Reshaping a minibinder against a DUF306 protein

The target, a DUF306 domain-containing protein from unclassified Acidobacteriota: MIERLGLLSMLLLAPLVAPARAADVTGTWRVTISRADGTITGKASLKQTGDKVTGWVGPSENDPIPVTGILKGNKLTLKTSPQPGRTVAFDKCDVTVNGDKMVGTIDSDKGKIEFVRSTP

The starting minibinder, 94 residues long: MSLKEKVKEKIKELLKEYMGVEFVKEKENYLYFKKKGEEEELELDLDDDDMFVLYFNGYIVAAFYLDKEEEKLTMIVLYPKDGKMNEEEYEDKL

The site spans several target strands and neighbouring loops, with threonines T54 and T68, prolines P64 and P66, and basic residues including K47, K72, K79 and R86. Every structure and binding outcome here comes from computation, not experiment. Each mutant is built from and compared with the baseline, the best design so far.

Which way does predicted affinity move with M51F/G58Q? Sharply downward. Binder M51 lies against target T68, G69 and K79, while the backbone of binder loop residue G58 hydrogen-bonds to target S81 and Q83. The mutant cannot be placed reliably on the target. Either larger side chain might crowd the interface.

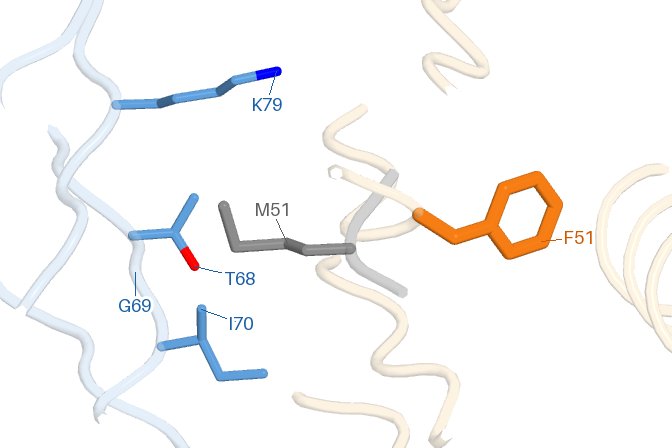
M51F overlaid on the earlier pose near target T68, G69 and K79, with the old side chain gray, the new one orange and target residues blue. These views use one predicted model apiece and draw its polar contacts as dashes; some don't hold up in repeat predictions, and the text doesn't count them.

Is my colleague right that Y65Q binds more poorly than the baseline? Yes, far more poorly in the prediction, with no dependable binding mode. From its strand, binder Y65 rests on target K52, G69 and I70 and hydrogen-bonds to target T68 and the V53 and G69 backbones. Glutamine probably cannot match the ring's reach and packing.

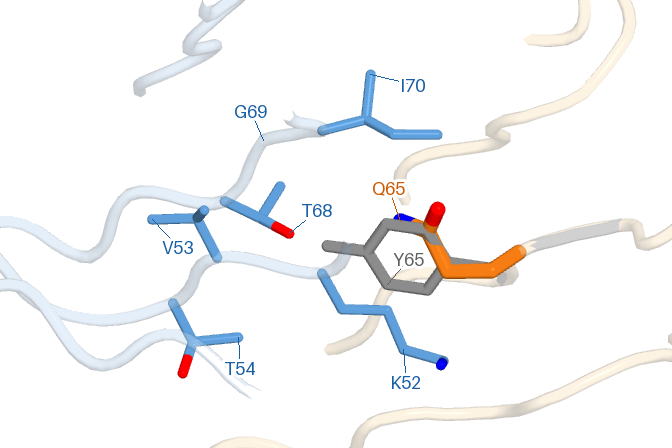
Y65Q overlaid on the earlier pose near target K52, V53, G69 and I70.

Could you tell me whether V53M/G58D loses or gains affinity? It loses much of its predicted affinity, and its placement is uncertain. Binder strand residue V53 touches target T68, where methionine may be too long. Replacing binder G58 could also strain its loop, but the two effects cannot be separated.

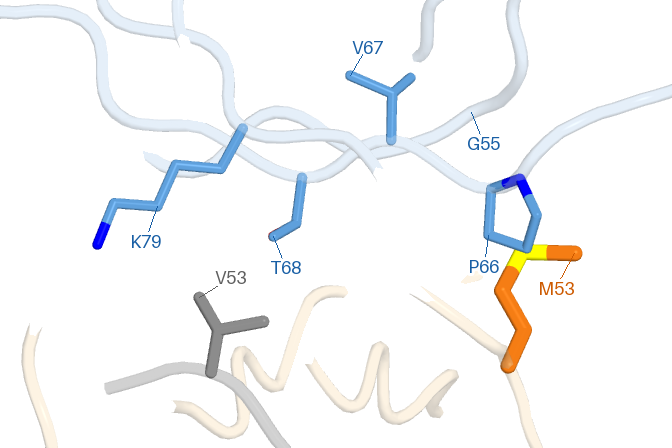
V53M overlaid on the earlier pose near target P66, T68 and K79.

Where does predicted affinity go with D47E/D49E? It stays about level, and the starting design remains the baseline. Neither binder loop position holds a steady target contact before or after, and both stay negative. Binder Y59 slips off target P66 without evident cost.

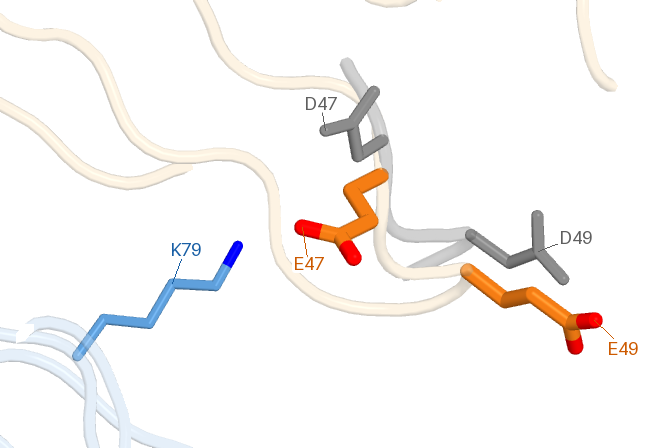
D47E/D49E with target K79.

Is it true that V53T weakens binding? No, it is predicted to bind more strongly and becomes the baseline. Where the binder's valine touched target T68, threonine leans on target K79 and hydrogen-bonds to it. Binder Y59 also gains a hydrogen bond to target Q83. A hydroxyl on a side chain of similar size seems to suit the nearby lysine.

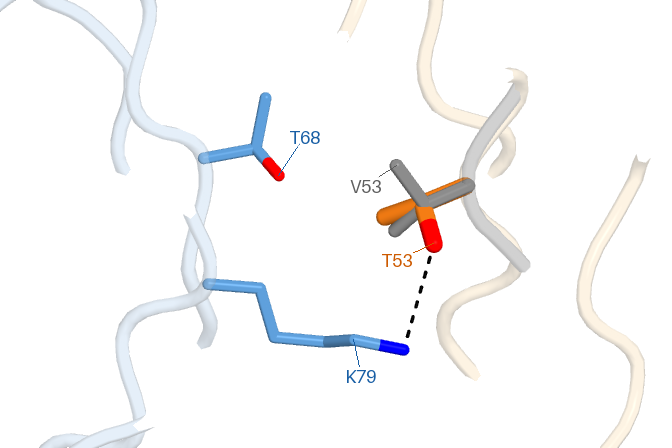
V53T with target T68 and K79.

Does I60P lose or gain affinity? It is predicted to lose heavily. Binder I60 sits against target K79 and T80, with a backbone hydrogen bond to S81. Proline instead touches target P66 and S81 without that bond, and binder T53 lets go of target K79. Rigid and lacking an amide hydrogen, proline probably distorts this strand.

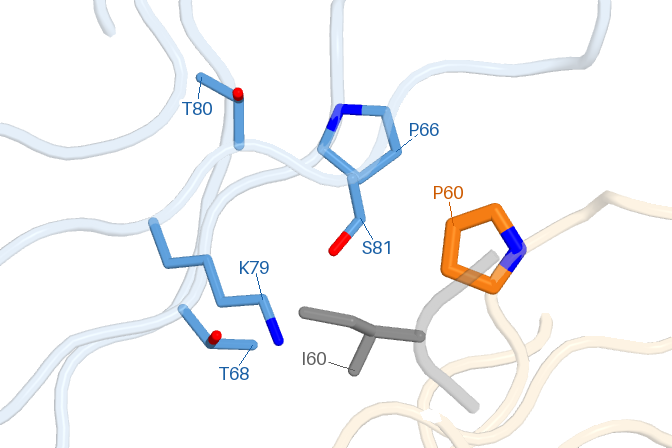
I60P with target P66, K79, T80 and S81.

In which direction does Y55W/Y65T move predicted affinity? Steeply downward, leaving no trustworthy pose. Binder strand residue Y55 only grazes target K79 and T80, whereas binder Y65 is closely engaged around target G69. Shortening Y65 is a plausible cause, though the bulky tryptophan may contribute.

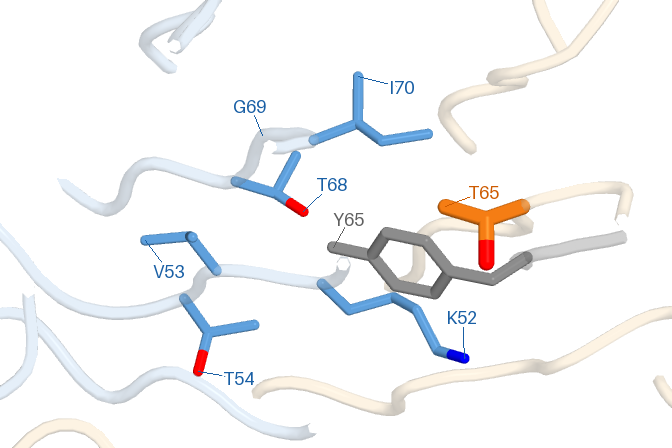
Y65T with target K52, V53, G69 and I70.

Would you agree with my colleague that E41Y binds more poorly? No, predicted binding is comparable, and the baseline stands. Neither glutamate nor tyrosine makes lasting contact with the target from this binder loop.

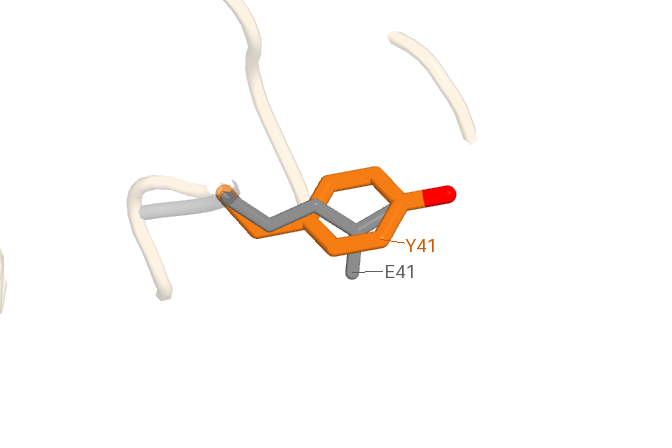
E41Y, with no target residue close enough to draw.

Is affinity lost or gained with D45G/Y65G? Much is lost in the prediction, and no convincing complex emerges. The replacements remove both the binder D45 carboxylate that pairs with target K79 and the binder Y65 ring. Glycines may also loosen the two strands, so the loss cannot be assigned to one change.

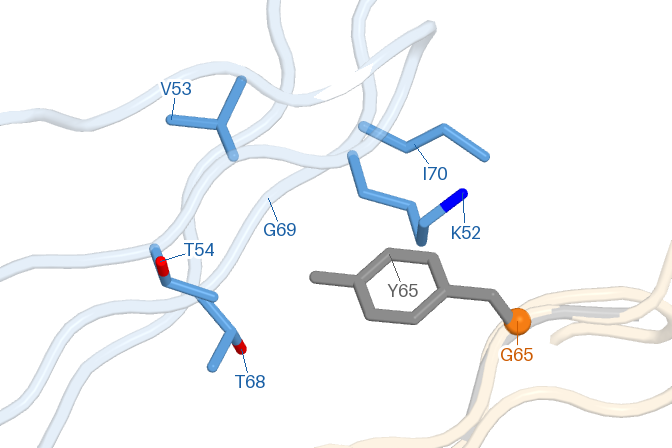
Y65G overlaid on the earlier pose near target K52, V53, G69 and I70.

Which way does G83A/E87V shift predicted affinity? Far downward, with the pose unresolved. Binder strand residue E87 forms a salt bridge with target K47 and a hydrogen bond with T54, neither possible for a valine side chain. Binder G83 merely brushes target E61, though its loop may need glycine's flexibility.

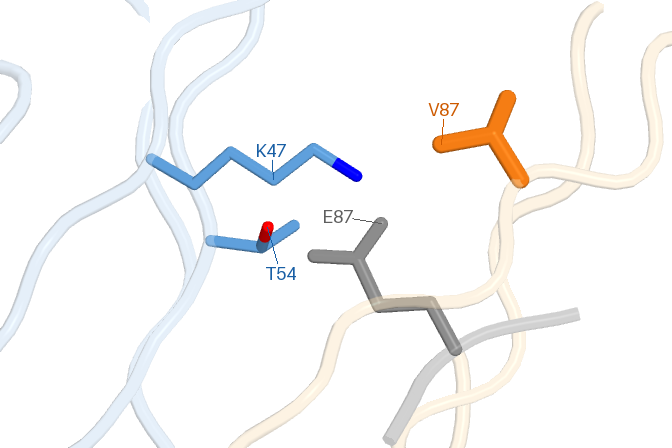
E87V overlaid on the earlier pose near target K47 and T54.

Does T53K bind more poorly, as my colleague thinks? Yes, predicted binding is much weaker, and the mutant has no reliable placement. Binder T53 hydrogen-bonds to target K79, so a long, positive side chain here probably brings crowding and repulsion.

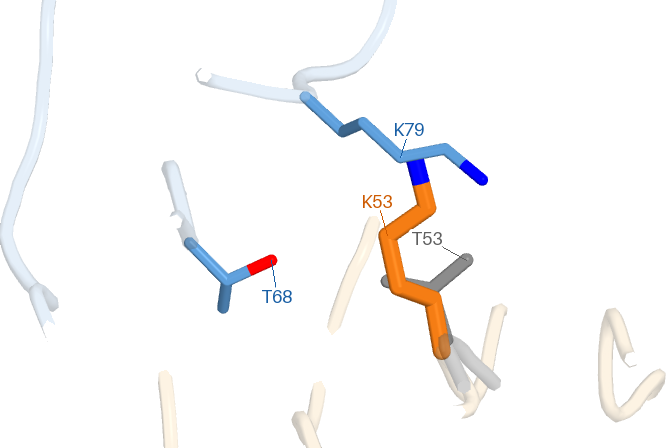
T53K overlaid on the earlier pose near target T68 and K79.

May I ask whether N57E/P80I loses or gains affinity? It gains predicted affinity, and both replacements join T53 in the baseline. Binder strand residue I80 reaches target P64, a nonpolar contact that proline lacked. Binder loop position 57 has no steady contact either way, though negative charge might suit this basic site. Neither replacement can be credited alone, and the gain comes despite binder Y59 losing its hydrogen bond to target Q83.

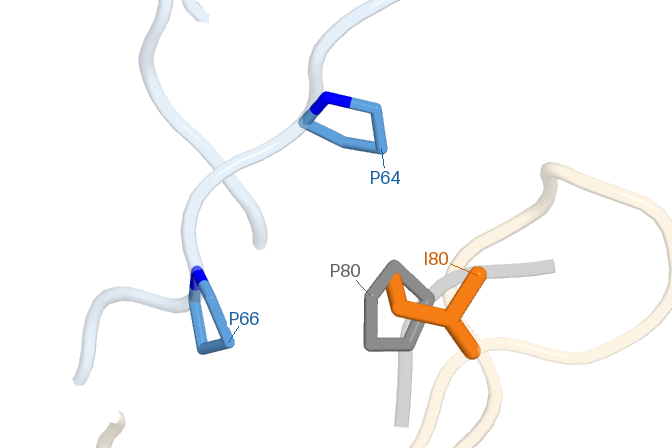
P80I with target P64 and P66.

Where does I60P/G83V take predicted affinity? A long way down, with no clear binding mode. Proline again replaces binder I60 beside target K79 and T80, which was damaging by itself. Any further cost of replacing binder G83, at the fringe of target E61 and P64, is unknown.

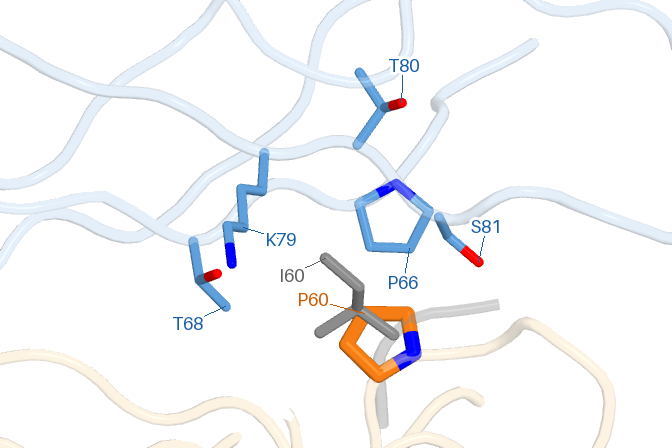
I60P with target P66, K79, T80 and S81.

Is my colleague correct that I60R binds more poorly? Yes, predicted binding is weaker. Arginine stays against target K79, adds a salt bridge to D91 and hydrogen-bonds to the T80 and D91 backbones. However, the backbone bond to target S81 disappears, as do salt bridges from binder D45 to target K79 and binder D48 to target K92. The positive charge may unsettle this lysine-rich patch.

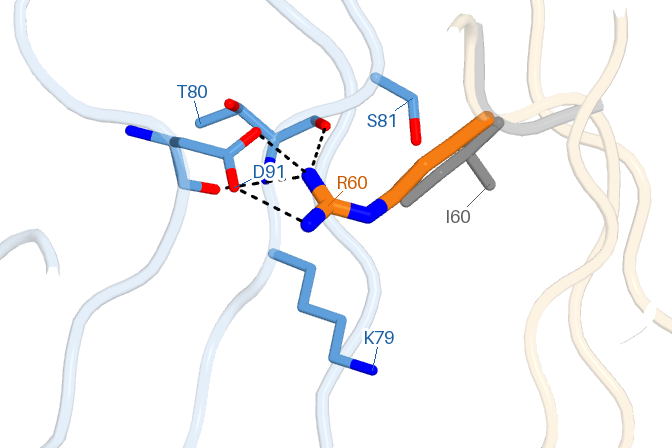
I60R, with the old binder overlaid on the new pose, near target K79, T80, S81 and D91.

Does E87D lose or gain affinity? Neither, by the prediction, so the baseline keeps glutamate. The shorter acid preserves the salt bridge to target K47 and the hydrogen bond to T54. Binder I60 loses its bond to target S81 and binder I80 leaves target P64, suggesting that neither contact is essential.

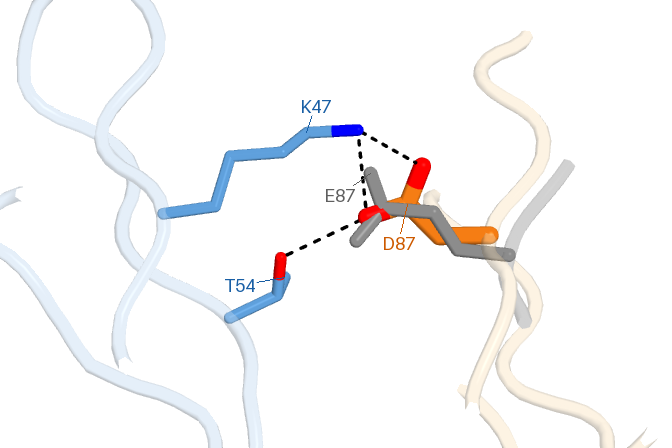
E87D with target K47 and T54.

Which direction does predicted affinity move with Y59D? Upward, and the replacement is kept. In its binder loop, tyrosine lies against target P66 and Q83 and hydrogen-bonds to R86. Aspartate still touches P66, hydrogen-bonds to Q83 and forms a salt bridge with R86, while binder Y55 engages target T80. The charge pairing probably helps offset losses elsewhere, including the salt bridges from binder D45 to target K79 and binder D48 to target K92.

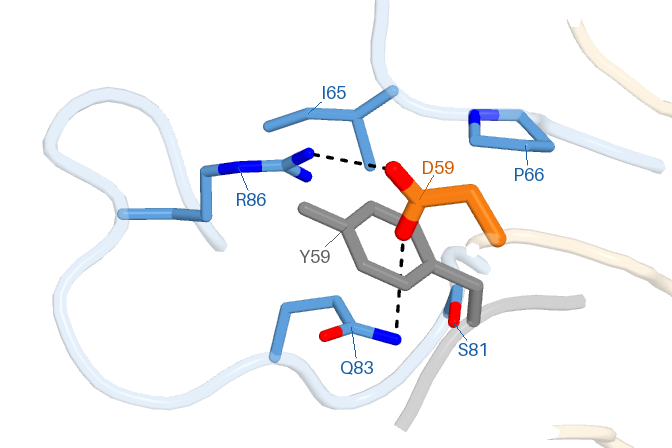
Y59D with target P66, Q83 and R86.

The best design overall carries V53T/N57E/Y59D/P80I, has a confidently modelled interface and is predicted to bind far better than the start: MSLKEKVKEKIKELLKEYMGVEFVKEKENYLYFKKKGEEEELELDLDDDDMFTLYFEGDIVAAFYLDKEEEKLTMIVLYIKDGKMNEEEYEDKL

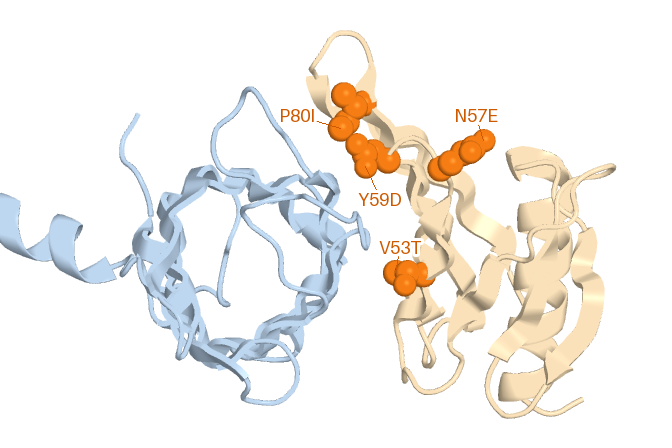
The final complex, with the target pale blue, the binder pale orange and side chains that differ from the start as orange spheres.

What does this target want from a binder? The predictions favor a snug sheet surface edged with acids. Binder Y65 appears to be an anchor against target K52, G69 and I70, since every mutant lacking it fares far worse. Nonpolar binder residues M51, A63, I76, L78 and M85 cover the surface around target T54, P66 and T68. Binder I80 extends that cover to target P64, though its benefit is seen only together with E57.

Among polar binder positions, the predictions favor a small hydroxyl-bearing threonine at 53 for target K79, aspartate at 59 for target R86, and either acid at 87 for target K47. Binder D48 and D50 pair with target K79 and K72, while the replacements tried at binder 41, 47 and 49 make little difference.

They also favor keeping isoleucine at binder 60 over proline or arginine, although it is not among the final contacts, and avoiding lysine at 53. Keeping binder glycines 58 and 83 is prudent but less certain, because each is replaced only alongside another change.